Reshaping a nanobody against a DUF7336 domain

The binder, a nanobody, covers a surface of a DUF7336 domain-containing protein where strands rich in aromatic and aliphatic side chains meet loops bearing acidic ones.

Target sequence: MQKVYFLYHVLYEDTDDEVAKIIGIYSSYKNAELAMERTKNKPGFIDFPDGFQILEDVLNRDSWVEGFVTYTYPID

Starting nanobody: QVQLQESGGGLVQAGGSLRLSCAASGNTRGLHKYGWYRQAPGKEREFVAGIFITYTIYADSVKGRFTISRDNAKNTVYLQMNSLKPEDTAVYYCAAYNTRTNESYWGQGTQVTVSS

Predicted structure:
Amino acid sequence: MQKVYFLYHVLYEDTDDEVAKIIGIYSSYKNAELAMERTKNKPGFIDFPDGFQILEDVLNRDSWVEGFVTYTYPID
Amino acid sequence: QVQLQESGGGLVQAGGSLRLSCAASGNTRGLHKYGWYRQAPGKEREFVAGIFITYTIYADSVKGRFTISRDNAKNTVYLQMNSLKPEDTAVYYCAAYNTRTNESYWGQGTQVTVSS
């Protein structure tokens, strides 16, 4: 049972203008977290740090639409 | 509060093509993860294809024949089915998952019948 971690970024969450973009797919939570740190100060992301999210997924076909955990990284 | 409506099912001869649509309505904000499943009589429901934002994944049995896609402007997900075989005969269900609320939503299903 192998887990994967999608790092993605969401702008204008909970509005009609909501948009999401995948940044990367990683083999561990730590690798996704490190990628977020590399990305968060780049143009387009530095003003929206609350948009980063990590979805822990199992690329198991039966669980594609259920039973997942999403990690959100708030700004201090 | 989210409704998924499948369409495009029907009867088709082996080797033919069919395109299924899944229209999402209601409070669709945050729905970035969709999938297609199918269930033949007497069998368990099985995964067919999934999409998360732009990432796609397919069951081995349909790779190279089926394509999942999404039109964000219409809140609609598609399943293009090519080179259909009698073993593809099933009720096809659209499903969606909200990664913020952990809620799953399912459509009513659309019948696909492939004759030899």

Every structure here is a model, so read each effect on binding as a prediction rather than a measurement. Numbering is sequential along each chain, not by an antibody scheme. Mutated residues are always the binder's and their partners the target's. Each variant is built on the running best, initially the starting nanobody.

Do Tyr34 to Lys, Ile53 to Val and Tyr97 to Phe tend to improve or spoil binding? Tyr34 hydrogen-bonds through its backbone to the target's Trp64, Ile53 lies against Tyr8 and Ala20 through Ile22, and Tyr97 contacts Val65, Glu66 and Phe68. They are predicted to spoil it badly. The variant cannot be placed reliably, so contacts offer no explanation.

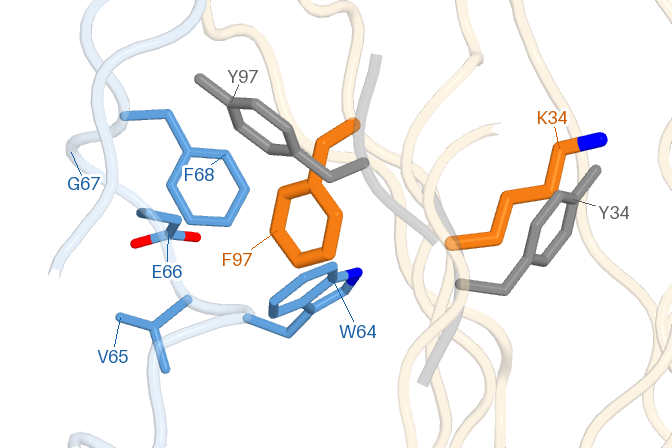
Tyr97 to Phe and Tyr34 to Lys near Trp64 and Phe68, with old side chains gray, new ones orange and target residues blue. In every panel, a dashed line is a polar contact in that particular model; the text follows the consensus of the predictions, so the two can differ.

Is the interaction likely to be reinforced by Lys33 to Val, Tyr55 to Thr and Ala59 to Gly? Lys33 forms a salt bridge with the target's Asp57, Tyr55 rests on Phe6, Ile25 and Trp64, and Ala59 grazes Arg61. No, it is predicted to be severely undermined. No dependable arrangement emerges; losing both a charge and a ring may be too much.

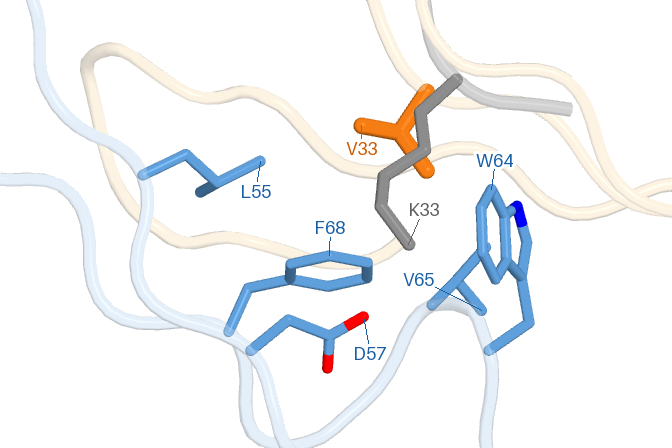
Lys33 to Val beside the target's Asp57, Trp64 and Phe68.

Do Tyr34 to Arg, Thr99 to Phe and Ser104 to Tyr compromise binding? Tyr34 has its backbone bond to Trp64, Thr99 hydrogen-bonds to Tyr8 and Thr70, and Ser104 bonds to Val65's backbone. Yes, the model says they do. Arg34 keeps its bond and Tyr104 finds one to Gly67, but Phe99 loses both of threonine's, a plausible cost.

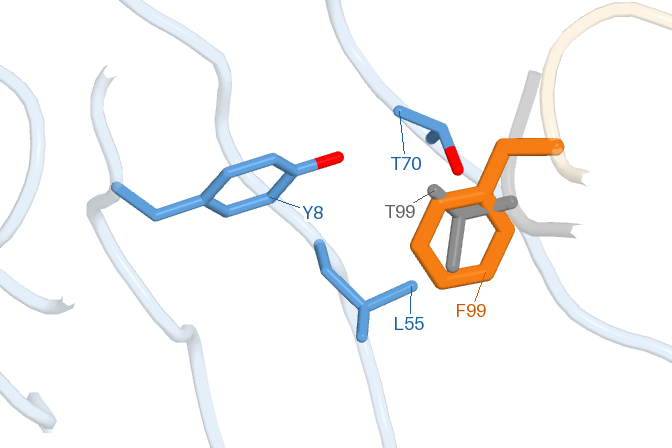
Thr99 to Phe among the target's Tyr8, Leu55 and Thr70.

Is His32 to Phe a gain or a loss? This CDR1 histidine hydrogen-bonds to the target's Glu18 and leans on Ala20. It is a predicted gain, and becomes the running best. Phe32 gives up the bond but keeps both neighbors and reaches Val10, suggesting that this spot rewards nonpolar contact more than a hydrogen bond.

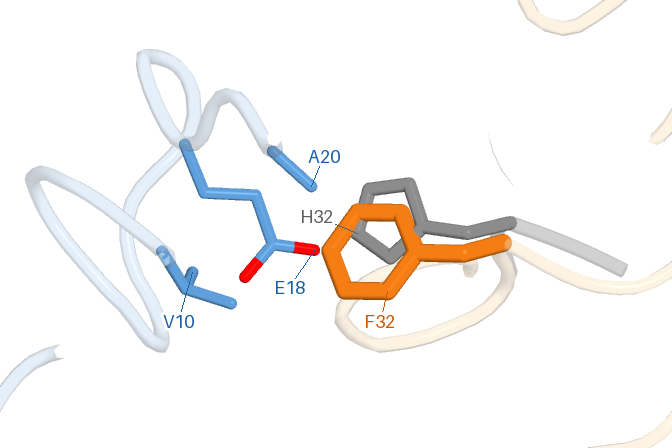
His32 to Phe with the target's Val10, Glu18 and Ala20.

Would Tyr34 to Phe, Gly50 to Ala and Tyr55 to Phe help or hurt? Tyr34 bonds to the target's Trp64, Gly50 skims it, and Tyr55 touches it along with Phe6, Ile25 and Leu59. They seem to do neither in the prediction, and are not kept. Phe55 retains all but Trp64, and the Tyr34 bond goes. The binder's Tyr37, Ala95 and Tyr97 pick up Trp64, perhaps compensating.

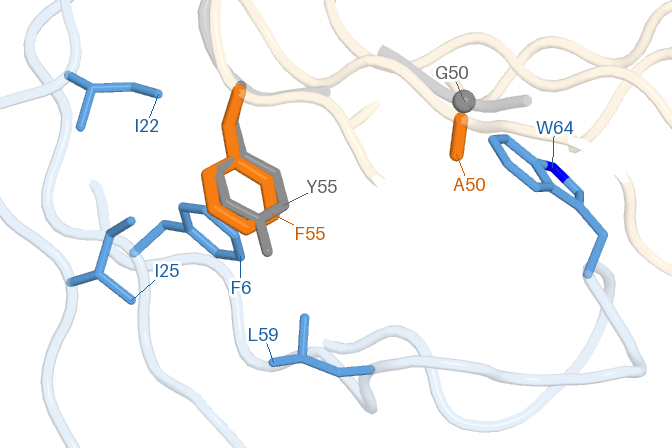
Tyr55 to Phe and Gly50 to Ala near the target's Phe6, Ile25 and Trp64.

Are Leu31 to Ile, Phe52 to Tyr and Ile57 to Leu likely to strengthen the interaction? Leu31 has no lasting partner, Phe52 nestles among the target's Phe6, Tyr8, Ile22, Leu55 and Trp64, and Ile57 meets Trp64. No, a much weaker one is expected. The modeled placement is uncertain, though a hydroxyl at 52 might sit poorly in such oily surroundings.

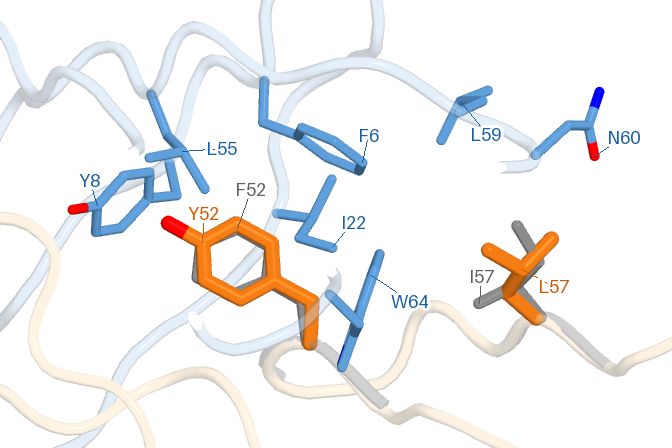
Phe52 to Tyr and Ile57 to Leu, overlaid on the earlier pose, near Phe6, Tyr8 and Trp64.

Do Arg29 to Lys, Gly35 to Met and Thr99 to Phe set binding back? Arg29 bonds to the target's Asp14 backbone and pairs with Asp16, Gly35 brushes Trp64 and Val65, and Thr99 bonds to Tyr8 and Thr70. Yes, predicted binding falls. Lys29 keeps the salt bridge without the backbone bond, and Met35 meets Trp64. Phe99 again sheds its hydrogen bonds, making it a suspect, though it is never tested alone.

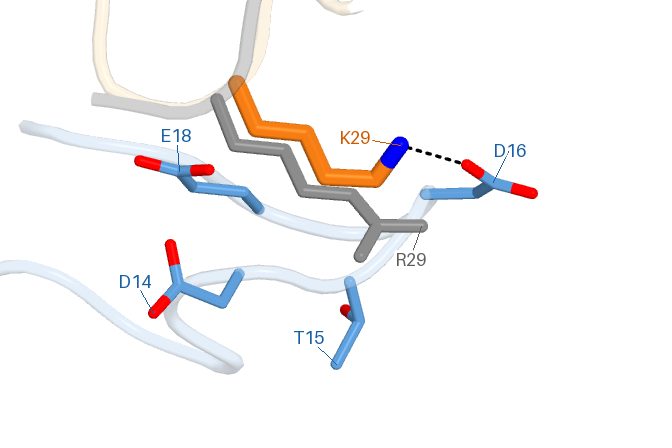
Arg29 to Lys beside the target's Asp14, Thr15 and Asp16.

Does Arg29 to Val come out as a gain or a loss? The arginine engages the target's acidic loop from Asp14 to Asp16. The model shows a heavy loss. Val29 touches only Asp14, and the binder's Phe32 comes away from Val10, Glu18 and Ala20. Polar bonds from position 29 may help hold CDR1 in place.

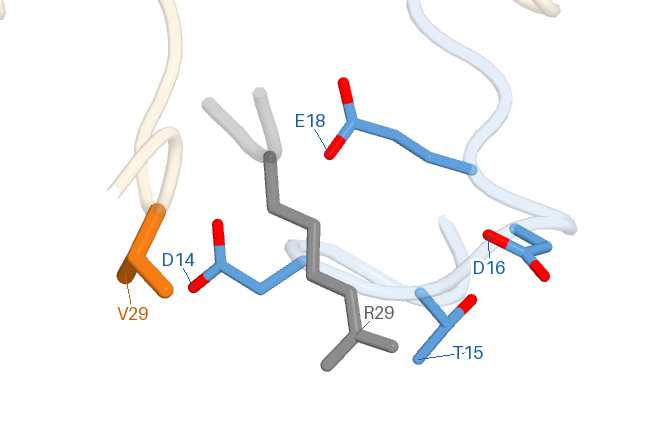
Arg29 to Val facing the target's Asp14, Asp16 and Glu18.

Do Tyr97 to Trp and Asn102 to Gln tend to improve or spoil binding? In CDR3, Tyr97 lies against the target's Val65 and Glu66 and bonds to Phe68's backbone, while Asn102 just reaches Phe68. They are predicted to improve it, and both join the running best. Trp97 spans Trp64, Val65 and Phe68 and bonds to Val65's backbone, while Gln102 settles against Phe68. The larger side chains probably cover this hydrophobic stretch better.

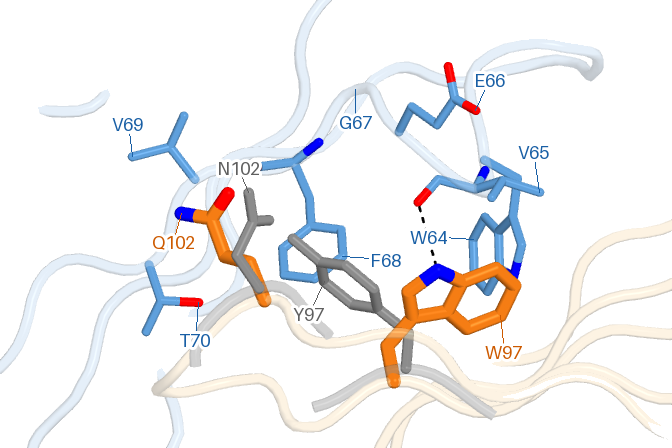
Tyr97 to Trp and Asn102 to Gln along the target's Trp64, Val65 and Phe68.

Is the interaction likely to be reinforced by Ile53 to Trp and Tyr55 to Trp? Ile53 fits against the target's Tyr8 and Ala20 through Ile22, and Tyr55 against Phe6 and Ile25. No, the prediction is far weaker. No trustworthy complex results, and crowding by one or both bulky rings is a possible cause.

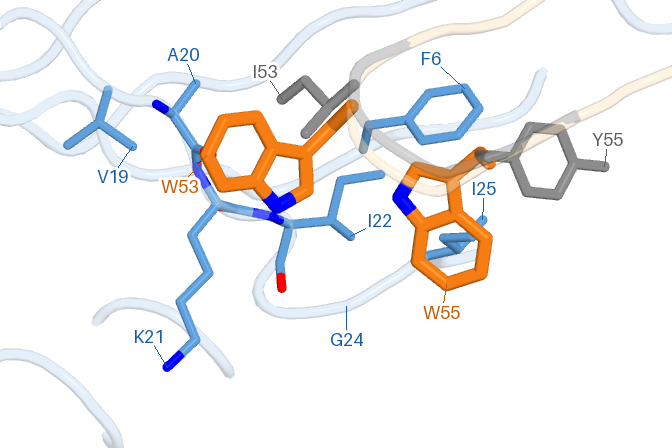
Tyr55 to Trp and Ile53 to Trp, overlaid on the earlier pose, near Phe6, Ile22 and Ile25.

Do Phe32 to His and Thr54 to Asp compromise binding? Phe32 covers the target's Val10, Glu18 and Ala20, while Thr54 only skims Ile22. Yes, computed binding declines. His32 regains the Glu18 bond but loses Val10, and Asp54 remains peripheral. This fits the earlier preference for phenylalanine at 32.

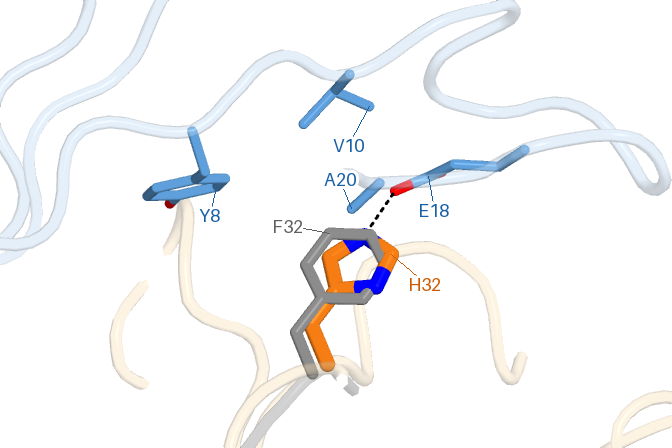
Phe32 to His near the target's Val10, Glu18 and Ala20.

Are Lys33 to Tyr, Gly50 to Tyr and Arg100 to Ser a gain or a loss? Lys33 pairs with the target's Asp57, Gly50 grazes Trp64, and Arg100 pairs with Glu13 and Asp14. They are a large predicted loss. Tyr33 hydrogen-bonds to Asp57, but Tyr50 and Ser100 make only glancing contact. The vanished salt bridges are a likely reason.

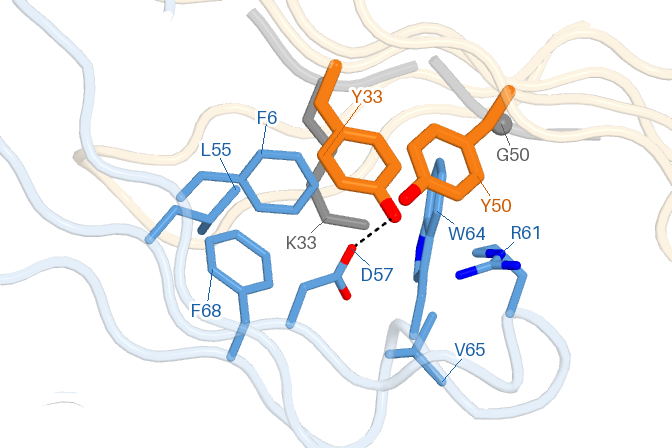
Lys33 to Tyr and Gly50 to Tyr near the target's Asp57 and Trp64.

Would Trp97 to Tyr and Gln102 to Glu help or hurt? Trp97 contacts the target's Trp64, Val65 and Phe68, and Gln102 rests on Phe68. The model says they hurt. Tyr97 bonds to Phe68's backbone but misses Trp64, and Glu102 hardly engages. Either the smaller ring or added negative charge near an acidic target could be responsible.

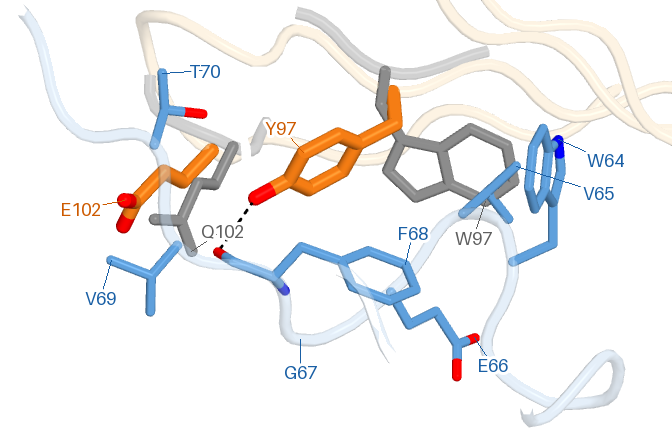
Trp97 to Tyr and Gln102 to Glu beside the target's Trp64, Val65 and Phe68.

Is Tyr55 to Trp, by itself, likely to strengthen the interaction? The tyrosine lies on the target's Phe6 and Ile25. No, predicted binding stays about the same, and the tyrosine remains. Trp55 adds Leu59 and Trp64 without evident benefit. Since it is tolerated, the earlier double tryptophan variant probably suffered from Trp53 or from the combination.

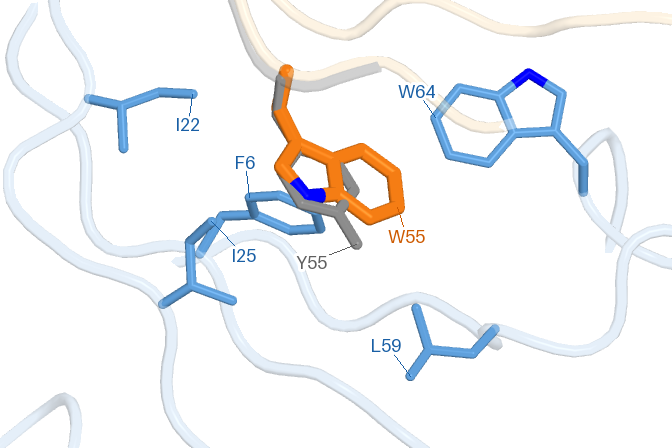
Tyr55 to Trp against the target's Phe6, Ile25, Leu59 and Trp64.

Do Phe32 to Pro and Asn98 to Gly set binding back? Phe32 sits on the target's Val10, Glu18 and Ala20, and Asn98 brushes Phe68. Yes, sharply, in the prediction. The model finds no convincing fit. Proline removes the aromatic ring and constrains the backbone, while glycine may loosen CDR3.

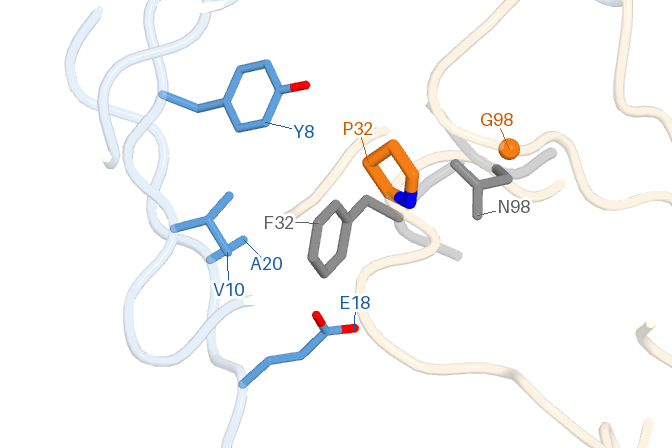
Phe32 to Pro and Asn98 to Gly, overlaid on the earlier pose, with the target's Val10, Glu18 and Ala20.

Do Trp97 to Tyr and Arg100 to Lys amount to a gain or a loss? Trp97 spans the target's Trp64, Val65 and Phe68, and Arg100 bridges to Glu13 and Asp14. A loss is predicted. Tyr97 again misses Trp64, Lys100 pairs only with Glu13, and the binder's Gln102 leaves Phe68. Both returns to tyrosine point toward a preference for the larger ring.

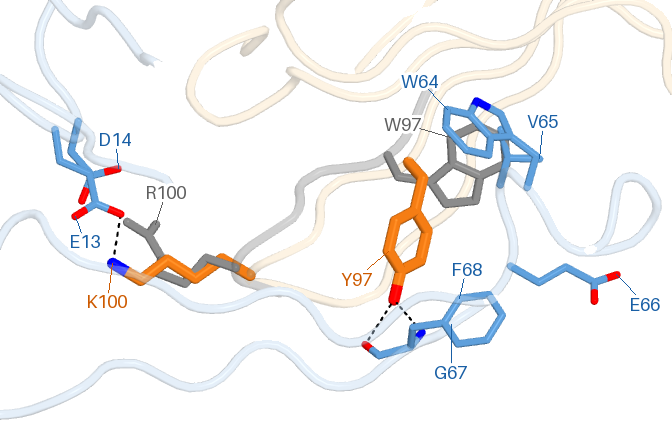
Trp97 to Tyr and Arg100 to Lys with the target's Glu13, Asp14 and Phe68.

Do Lys33 to Arg, Ile57 to Phe and Arg100 to Lys tend to improve or spoil binding? Lys33 pairs with the target's Asp57, Ile57 touches Leu59 and Trp64, and Arg100 pairs with Glu13 and Asp14. Neither is predicted, so the running best stands. Arg33 holds Asp57, Lys100 holds Glu13, and Phe57 meets Phe6 and Trp64. Keeping the positive charges may be what matters.

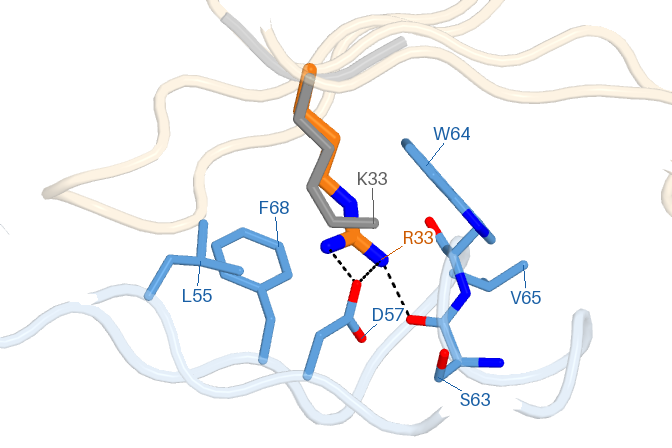
Lys33 to Arg near the target's Asp57, Trp64 and Phe68.

Is the interaction likely to be reinforced by Arg29 to Asn, Gly35 to His and Thr54 to Asp? Arg29 engages the target's Asp14 through Asp16, while Gly35 skims Trp64 and Thr54 skims Ile22. Yes, the model favors them, and all are carried forward. Asn29 trades the salt bridge for hydrogen bonds to Glu18 and Thr15's backbone, and the binder's Phe32 gains Tyr8, though Trp97 loses Trp64 and Val65. His35 and Asp54 hardly meet the target, so a reseated CDR1 is plausible, but no mutation can claim the credit alone.

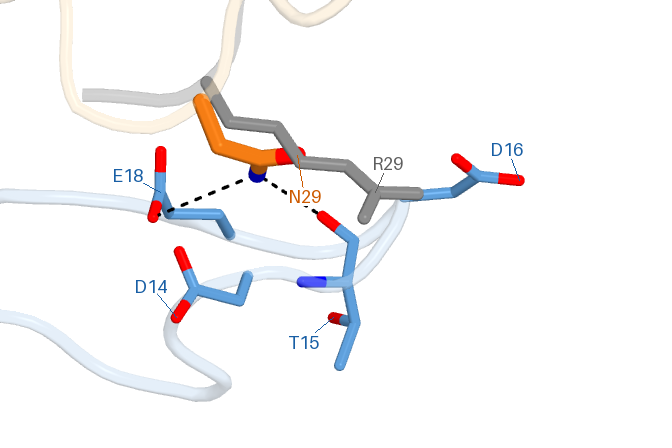
Arg29 to Asn beside the target's Asp14, Thr15 and Glu18.

Does Trp97 to His compromise binding? The tryptophan now rests on the target's Phe68. Yes, greatly, according to the model. His97 touches both Phe68 and Trp64, so its own contacts do not explain the drop. The binder's Gln102 leaves Phe68 and Tyr55 leaves Leu59, hinting that the smaller, more polar ring lets the interface shift.

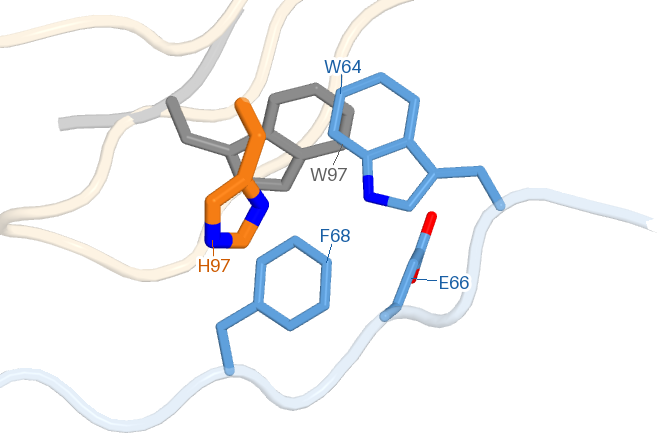
Trp97 to His near the target's Trp64, Glu66 and Phe68.

The best design overall carries Arg29 to Asn, His32 to Phe, Gly35 to His, Thr54 to Asp, Tyr97 to Trp and Asn102 to Gln. It is predicted to bind far better than the start, with a confidently modeled interface.

Final nanobody: QVQLQESGGGLVQAGGSLRLSCAASGNTNGLFKYHWYRQAPGKEREFVAGIFIDYTIYADSVKGRFTISRDNAKNTVYLQMNSLKPEDTAVYYCAAWNTRTQESYWGQGTQVTVSS

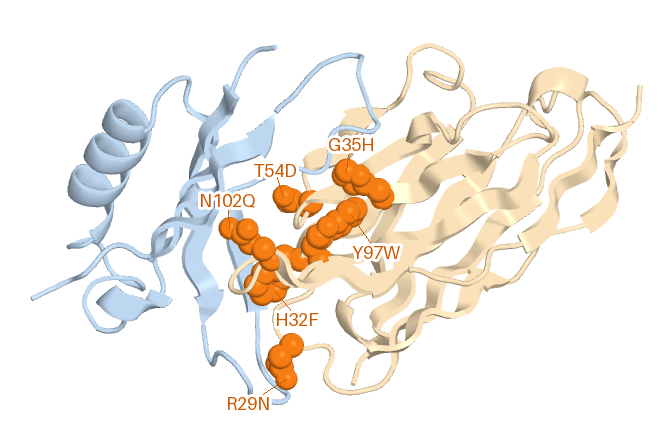
The whole final complex, with the target pale blue, the binder pale orange and side chains that differ from the start as orange spheres.

So what does this target want? The predictions favor hydrophobic cover for its strands: the binder's Phe32 over Tyr8, Val10 and Ala20, Phe52 and Ile53 around Tyr8 and Ile22, and an aromatic ring at 55 against Phe6 and Ile25. At the target's Phe68 they favor a large ring, Trp97, accompanied by Gln102.

Around that core they favor polar partners: positive charges at binder positions 33 and 100 for the target's Asp57 and Glu13, Thr99 bonding to Tyr8 and Thr70, and hydrogen bonds from position 29 to the acidic loop, as Asn makes in the best design. The clearest things to avoid are valine at 29 and histidine at 97, each a large predicted loss alone. On the less certain evidence of combined mutations, the predictions also discourage proline at 32, tyrosine at 52, tryptophan at 53, phenylalanine at 99 and removing the charges at 33 and 100.